# Reading the interface between a minibinder and an FeS cluster biogenesis protein

We begin with a helical minibinder of 83 residues, which lays its first two helices across a surface made mostly of β-strands. That surface belongs to our target, an FeS cluster biogenesis domain-containing protein from Bacillaceae.

Here is the target: MKIEIRDAALEELSKIQFSNSEGIRILAEFVGTCSIATDIQLQIEEKQSDDEVITESGVNFFVPEKSLESLPSIIFLDFKPGFGYKISSAEETFGYNFKLKPRNVK

And here is the starting binder: SLADEMFAIRLVRRFMAIMDGVRNEDEVQMVLEYVKWDLEDMSEDQKRALRRALIRFRDEYRRAGEYRRAYYVTLMLKVLAQH

The two are predicted to dock like this:
């Protein structure tokens, strides 16, 4: 799987001070509704021992196998101030106004 | 291409799903900003496919008496024409 990070998204991500083991977990699930086929969430988390890590432009992504099954091989990540993140592929836009869920306390 | 046409149809469906939930004019303008955002990365072939899909949806909504939806598609066509 490849994640193409647009410049505006990379600039926004660069503002986050990730610890050494932190990255963005991409949670994707096919929901089968008539309006949205794939539900996506972005969460700042630490790497788990069973994670496969995808590193793009210096940013770590943790994509569970269930998420890989629900996503195409290439996705695009973009950002616009006031509108949040956009996630898309060559075949469709998955949505707008995605937020990075902050890391859990503890 | 068929891929471009399917991309455009899916995109119009997404915009109309969002438009069905709008509650005021500010939210309509937000959807038009999403259209502008998507246009930044489209090829000319994709834009032509999007225009065809928008016209088809508008005409289908008009025939079905869905005039509010047809009006929203018309606003999107105006945005596309400016890009």
């Amino acid at each position: 799987m490849k994640i193409e990070i647009r410049d505006a998204a990379l600039e926004e991500l660069s503002k986050i001070q990730f610890s050494n083991s932190e990255g963005i977990r991409i949670l994707a699930e096919f929901v089968g509704t008539c309006s949205i086929a794939t539900d996506i969430q972005l969460q700042i988390e630490e790497k788990q021992s069973d994670d496969e890590v995808i590193t793009e432009s210096g940013v770590n992504f943790f994509v569970p196998e269930k998420s890989l099954e629900s996503l195409p091989s290439i996705i695009f990540l973009d950002f616009k101030p006031g509108f949040g993140y956009k996630i898309s592929s060559a075949e469709e836009t998955f949505g707008y106004n995605f937020k990075l869920k902050p890391r859990n306390v503890k | 291409s068929l891929a471009d046409e399917m991309f455009a149809i899916r995109l119009v469906r997404r915009f109309m799903a969002i438009m069905d939930g709008v509650r005021n004019e500010d939210e309509v303008q937000m959807v038009l900003e999403y259209v502008k955002w998507d246009l930044e990365d489209m090829s000319e072939d994709q834009k032509r496919a999007l225009r065809r899909a928008l016209i088809r949806f508008r005409d289908e909504y008009r025939r079905a008496g869905e005039y509010r939806r047809a009006y929203y598609v018309t606003l999107m066509l105006k945005v596309l024409a400016q890009h």

All structures and outcomes here are computed, not measured: each effect on binding is a prediction from a computational score.

On the binder's first helix, Phe7 and Arg10 sit by the target's Glu91 and Glu92, while Arg14 hydrogen-bonds to the backbone of the strand that follows. On the second helix, Trp37 lies across several strand residues, and Asp38, Glu40 and Asp41 pair with the target's Lys86, Lys80 and Arg6, respectively. Both helices meet the target's Tyr96. We compare each variant with the running best, which for now is this design.

## Trial 1: Asp38 to Phe

The binder's Asp38 forms a salt bridge with target Lys86, and it both touches and hydrogen-bonds to target Tyr96. Suppose it becomes phenylalanine.

The variant is far inferior by the score, and we keep the starting design. The binder can no longer be placed reliably, so we have no new contacts to read. A phenyl ring supplies neither the charge nor the hydrogen bond, and it probably crowds a site suited to a small acid.

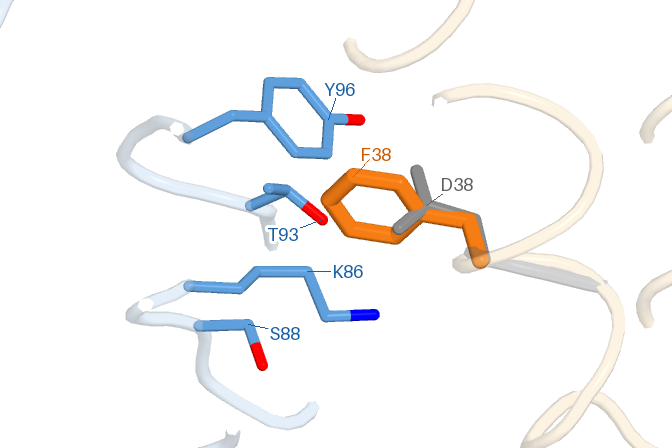
Asp38 to Phe is overlaid on the earlier pose, with the old side chain gray, the new one orange, and target Lys86, Ser88, Thr93 and Tyr96 blue. The close-ups each come from a single predicted structure, whose polar contacts are dashed; the text follows the consensus of the predictions, so the two can differ.

## Trial 2: Trp37 to Glu and Asp38 to Trp

The binder's Trp37 hydrogen-bonds to target Asp78 and also rests against target Phe79, Lys80, Phe83, Lys86 and Tyr96. It becomes glutamate, while Asp38, the partner of target Lys86, becomes tryptophan.

The calculation strongly disfavors the pair, which is dropped. No trustworthy arrangement of the complex emerges. We still have a ring beside an acid, but in reverse order, which likely separates each from its partners.

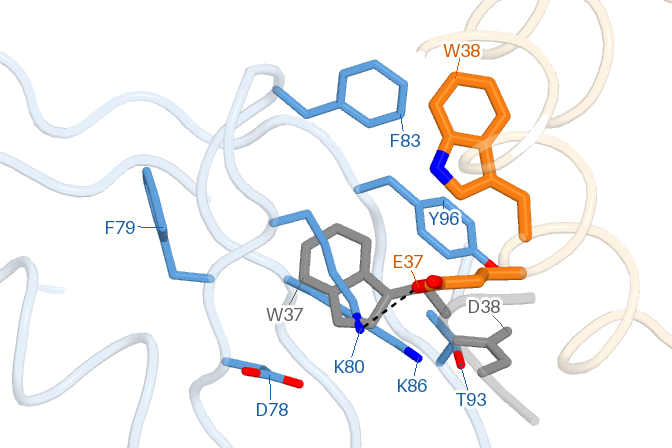
Trp37 to Glu and Asp38 to Trp appear with target residues including Asp78, Lys80, Phe83, Lys86 and Tyr96.

## Trial 3: Glu33 to Gly

One turn back along the binder's helix, Glu33 leans on target Phe83. Glycine removes that side chain altogether.

This edit is predicted to be helpful, and Gly33 enters the running best. It only grazes target Phe83, and the binder's Arg14 loses its contact with target Tyr96, so the contacts do not explain the gain. Perhaps a charged group is simply a poor neighbor for that nonpolar ring.

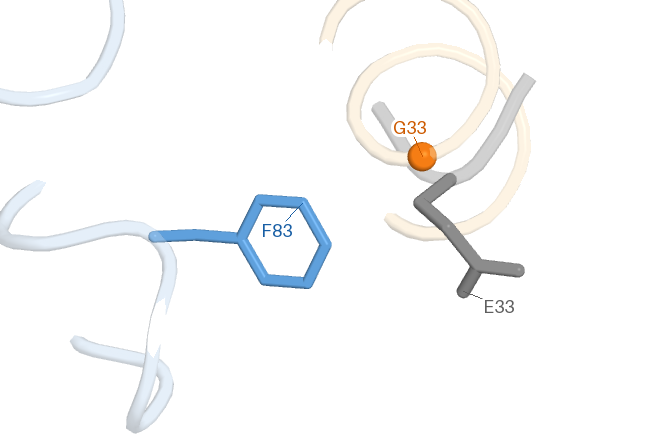
Glu33 to Gly is shown beside target Phe83.

## Trial 4: Arg10 to Asp and Arg14 to Tyr

Now look at the binder's first helix. Arg10 hydrogen-bonds to the backbone of target Glu91 and touches target Glu92, while Arg14 bonds to the backbone of target Thr93 and Phe94. They become aspartate and tyrosine, respectively.

The variant underperforms badly in silico and is set aside. Its position on the target is uncertain. Aspartate may be repelled by the target's glutamates, and tyrosine probably cannot reproduce arginine's backbone bonds, but we cannot separate the two effects.

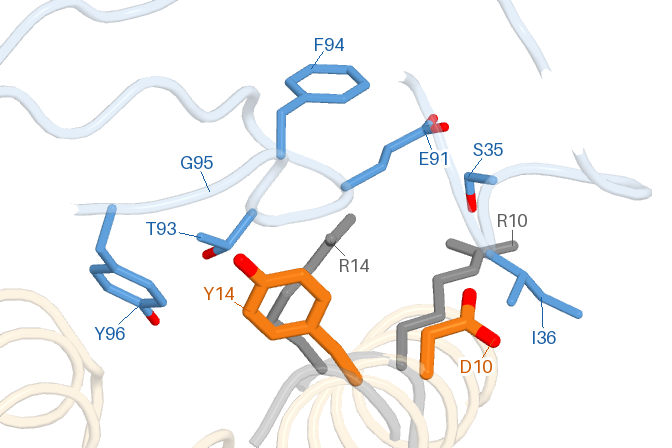
Arg10 to Asp and Arg14 to Tyr appear with target residues including Glu91, Thr93, Phe94 and Tyr96.

## Trial 5: Leu11 to Ala and Tyr34 to Phe

The binder's Leu11, which just brushes target Thr93 and Tyr96, shrinks to alanine. Its Tyr34, which lies against target Phe83 and Tyr96, loses its hydroxyl.

Together these edits are expected to hurt, and neither is kept. Ala11 makes no consistent contact, while Phe34 retains both aromatic partners and adds target Asn97. Elsewhere, the binder's Arg10 and Trp37 lose their hydrogen bonds, and its Phe15 comes away from target Tyr96. That suggests a small shift in how the helices sit, which either edit could cause.

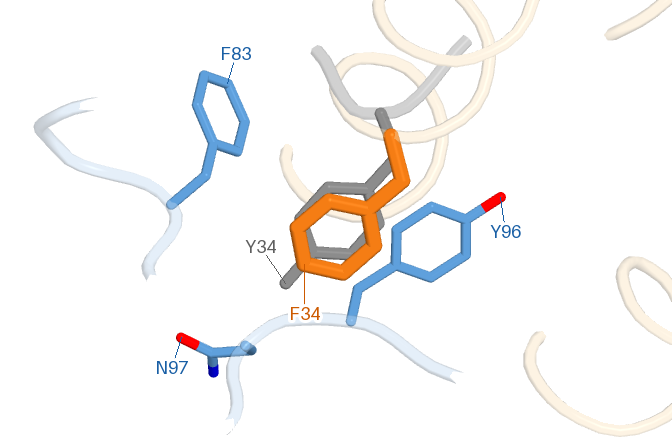
Tyr34 to Phe is drawn with target Phe83, Tyr96 and Asn97.

## Trial 6: Arg10 to Lys and Ala17 to His

The binder's Arg10, with its bond to the backbone of target Glu91, becomes lysine. Its Ala17, in faint contact with target Ser35, becomes histidine.

This variant is superior by the score, and we carry both edits forward. Lys10 gives up the hydrogen bond and only skims target Glu91 and Glu92, while His17 settles against target Ile36. The larger side chain may add useful packing while lysine preserves a positive charge near the acids, although neither edit is tested alone.

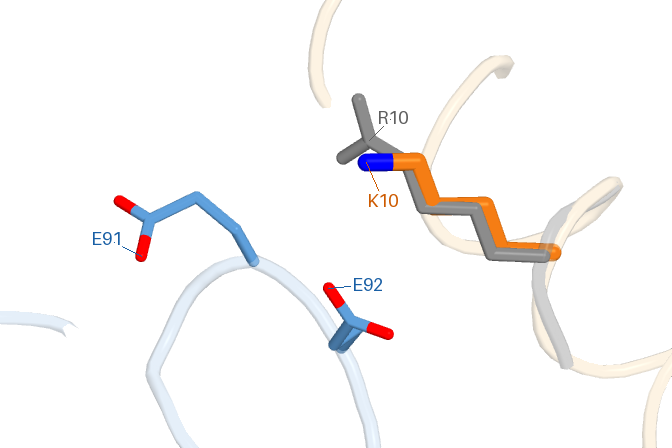
Arg10 to Lys is shown with target Glu91 and Glu92.

## Trial 7: Phe7 to Tyr and Asp38 to Trp

The binder's Phe7, lying on target Glu91 and Glu92, gains a hydroxyl. Its Asp38, bonded to target Lys86 and Tyr96, becomes tryptophan.

The combination is predicted to be very harmful, so the running best stands. The model finds no dependable placement. Given trial 1, replacing the acid with a ring could be explanation enough, and we learn little about Tyr7.

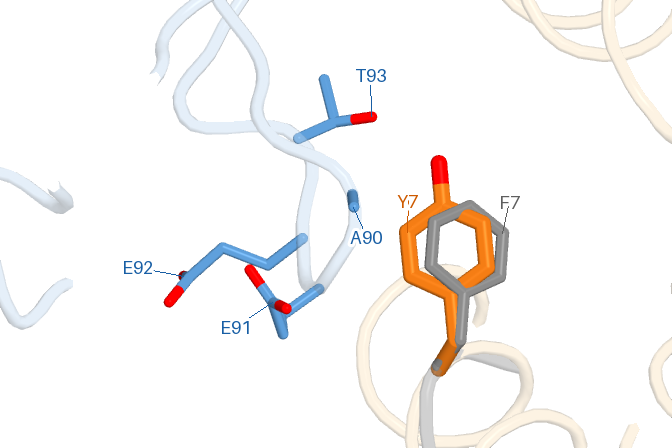
Phe7 to Tyr is overlaid on the earlier pose beside target Ala90, Glu91, Glu92 and Thr93.

## Trial 8: Phe7 to Val and Tyr34 to Ile

Here two binder rings become branched aliphatic side chains. Phe7 covers target Glu91 and Glu92, and Tyr34 spans target Phe83 and Tyr96.

The calculation disfavors this variant by a wide margin, and we leave it behind. Val7 reaches only target Glu91, and Ile34 only target Tyr96. The binder's Lys10 gains a salt bridge to target Glu92, but its Trp37 loses the hydrogen bond to target Asp78. The smaller side chains probably cover too little surface, and β-branched residues also tend to suit helices less well.

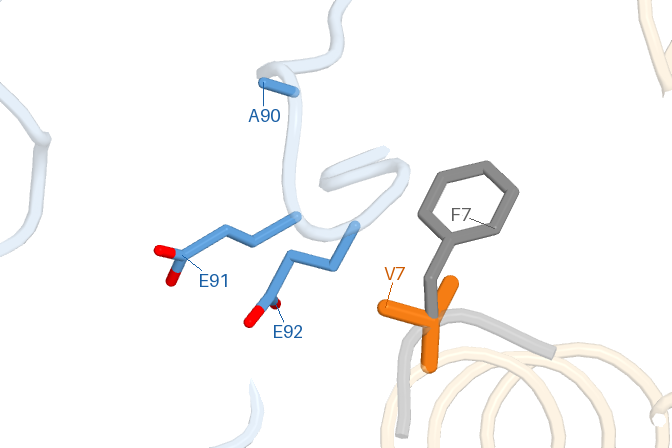
Phe7 to Val appears next to target Ala90, Glu91 and Glu92.

## Trial 9: Phe15 to Leu and Gly33 to Phe

The binder's Phe15, which presses on target Tyr96, becomes leucine. Its Gly33, scarcely in contact with target Phe83, becomes phenylalanine.

This design greatly outperforms the running best in silico and takes its place. Leu15 still meets target Tyr96, and Phe33 lies against target Lys80 and Phe83. Meanwhile the binder's Trp37 leaves target Phe83, and its Glu40 comes near the like-charged target Asp78. It is tempting to credit the new ring, but leucine may also fit its site more comfortably, and this trial cannot distinguish them.

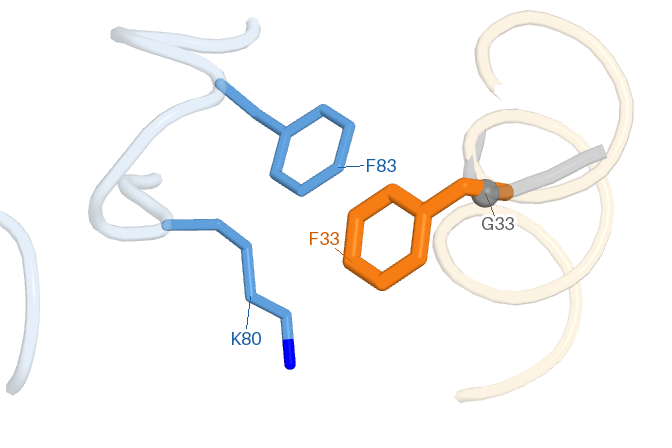
Gly33 to Phe is drawn with target Lys80 and Phe83.

## Trial 10: Phe33 to Tyr

Next, a hydroxyl is added to the binder's Phe33, the ring beside target Lys80 and Phe83.

The edit is predicted to be harmless but brings no real gain, so Phe33 stays. Tyrosine touches the same partners, and its hydroxyl apparently finds nothing useful to do.

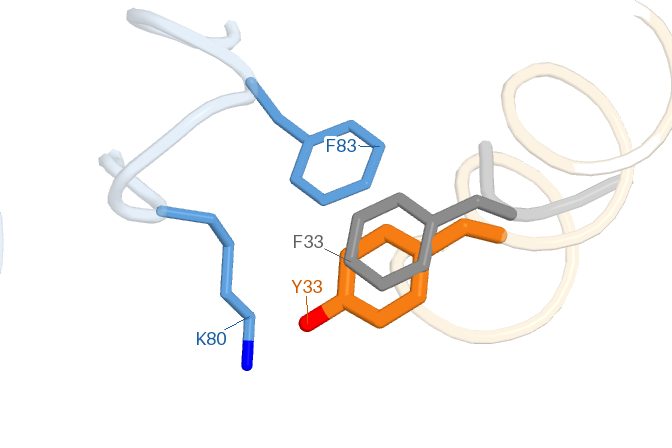
Phe33 to Tyr is shown beside target Lys80 and Phe83.

## Trial 11: Trp37 to Asn

The binder's Trp37 donates a hydrogen bond to target Asp78 and contacts target Phe79, Lys80, Lys86 and Tyr96. Its replacement, asparagine, is smaller and can also donate hydrogen bonds.

By the score, the result is far inferior, and tryptophan remains. The complex has no well-defined arrangement. Because this edit comes alone, we can assign the loss to this position, where a broad ring probably does work that a small polar group cannot.

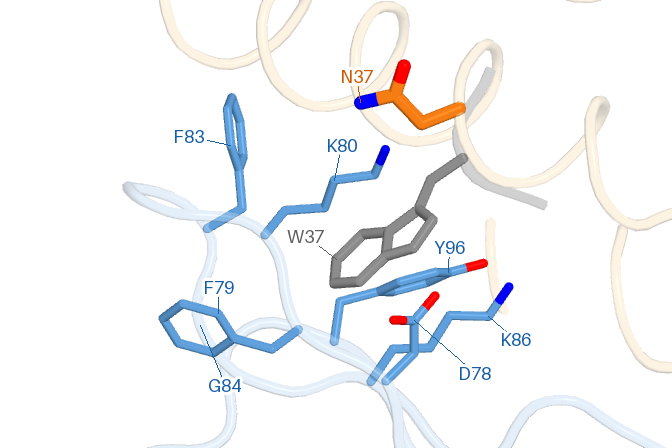
Trp37 to Asn is overlaid on the earlier pose among target residues including Asp78, Phe79, Lys80, Lys86 and Tyr96.

## Trial 12: Phe33 to Gly and Lys78 to Glu

The binder's Phe33, against target Lys80 and Phe83, returns to glycine. The binder's own Lys78, on the fourth helix and without lasting target contact, becomes glutamate.

The calculation rates the two designs about equally, and the running best is unchanged. Glu78 makes no regular contact, Gly33 hardly reaches target Phe83, and the binder's Arg14 loses its bond to target Thr93. However, its Trp37 regains target Phe83 and its Glu40 moves away from target Asp78, which may compensate. This hints that Leu15 supplies much of the gain in trial 9.

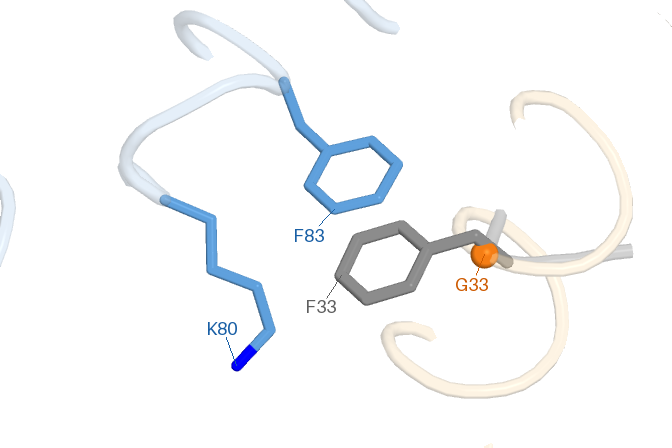
Phe33 to Gly appears with target Lys80 and Phe83.

## Trial 13: Asp26 to Glu and Phe33 to Gly

The binder's Asp26, which has no stable target contact, lengthens to glutamate. Its Phe33 again gives up the ring that meets target Lys80 and Phe83.

The pair is expected neither to help nor to hurt appreciably, and is not adopted. Glu26 stays out of the interface, and the other contacts shift just as in trial 12. Again the ring looks dispensable and Leu15 the likelier contributor, although a companion edit keeps this an inference.

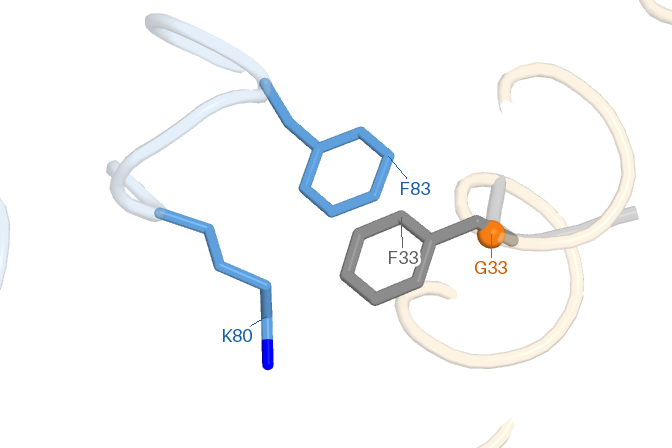
Phe33 to Gly is drawn beside target Lys80 and Phe83.

## Trial 14: Phe7 to Asp and Tyr34 to Trp

The binder's Phe7, now covering target Ala90, Glu91 and Glu92, becomes aspartate. Its Tyr34, against target Phe83 and Tyr96, grows to tryptophan.

In silico, this variant underperforms severely and is discarded. We get no credible placement. An acid beside the target's glutamates is plausibly repelled, and tryptophan may be too bulky for its site. Either or both could be responsible.

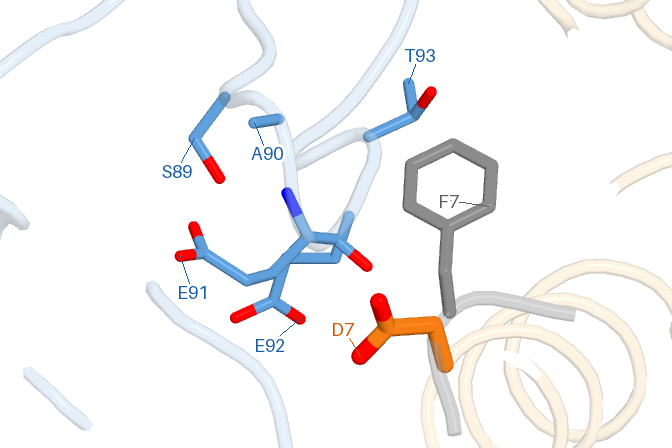
Phe7 to Asp is shown with target Ser89 through Thr93.

## Trial 15: Leu15 to Ile and Trp37 to Tyr

The binder's Leu15, touching target Tyr96, becomes its isomer isoleucine. Its Trp37, bonded to target Asp78 and spread over the neighboring strands, becomes tyrosine.

These edits are expected to hurt greatly, and both are dropped. The model cannot settle where the binder sits. Trial 11 makes the missing tryptophan our first suspect, since tyrosine differs in size and hydrogen-bond geometry, but isoleucine's branching may contribute.

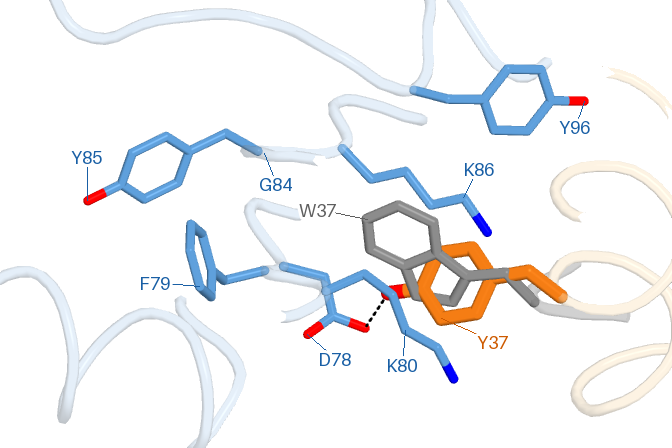
Trp37 to Tyr appears among target residues including Asp78, Phe79, Lys80, Lys86 and Tyr96.

## Trial 16: Phe7 to Leu and Asp38 to Tyr

The binder's Phe7, over target Ala90 to Glu92, becomes leucine. Its Asp38, partner to target Lys86 and Tyr96, becomes tyrosine.

The pair is heavily disfavored by the calculation, and the running best holds. As with every aromatic replacement of Asp38, no reliable complex results. Losing the small acid probably suffices, which leaves the effect of Leu7 unknown.

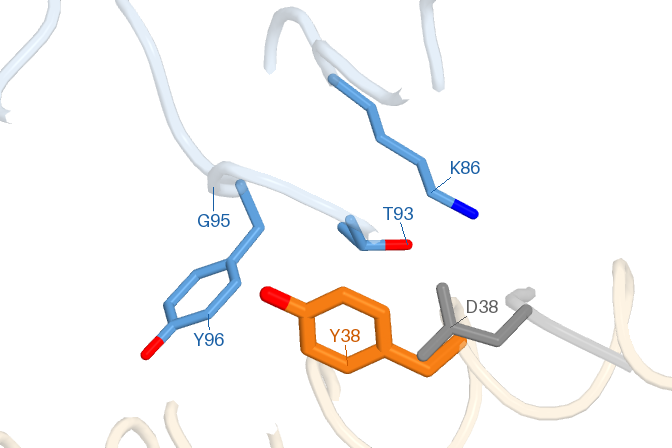
Asp38 to Tyr is drawn with target Lys86, Thr93, Gly95 and Tyr96.

## What this target wants from a binder

The best design overall comes from trial 9, and it is far superior to the start by the score. It carries Arg10 to Lys, Phe15 to Leu, Ala17 to His and Glu33 to Phe.

Here is its sequence: SLADEMFAIKLVRRLMHIMDGVRNEDEVQMVLFYVKWDLEDMSEDQKRALRRALIRFRDEYRRAGEYRRAYYVTLMLKVLAQH

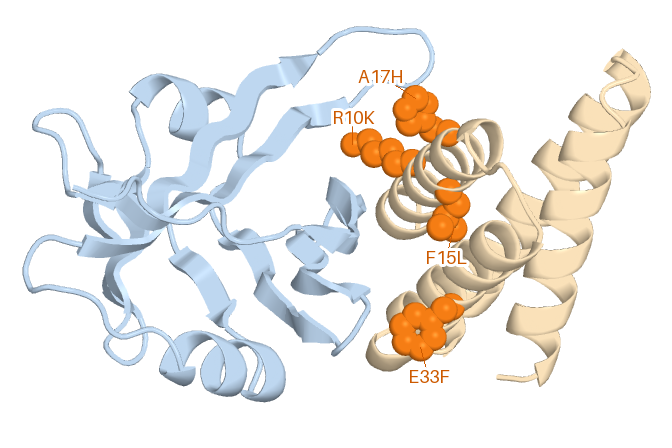
The whole final complex shows the target in pale blue and the binder in pale orange, with side chains that differ from the start as orange spheres.

The predictions most clearly favor two neighbors on the binder's second helix. Position 37 calls for tryptophan, a broad ring that also hydrogen-bonds to target Asp78. Position 38 calls for a small acid that engages target Lys86 and Tyr96.

Around them, on the evidence of paired edits, the predictions favor keeping the binder's Phe7 over target Ala90 to Glu92, its Arg14 on the target's strand backbone, and its Tyr34 against target Phe83 and Tyr96. Leucine appears to suit binder position 15. Lys10 and His17 are favored as a pair, and in the final model they touch target Glu92 and Ser35, respectively. Binder position 33 is permissive: glycine is favored over glutamate, and designs with glycine, phenylalanine or tyrosine can fare about equally.

What the predictions would have us avoid is a smaller side chain at binder position 37 or a ring at 38 and, less certainly, acids facing the target's Glu91 and Glu92 or small branched residues in place of the binder's rings at 7 and 34.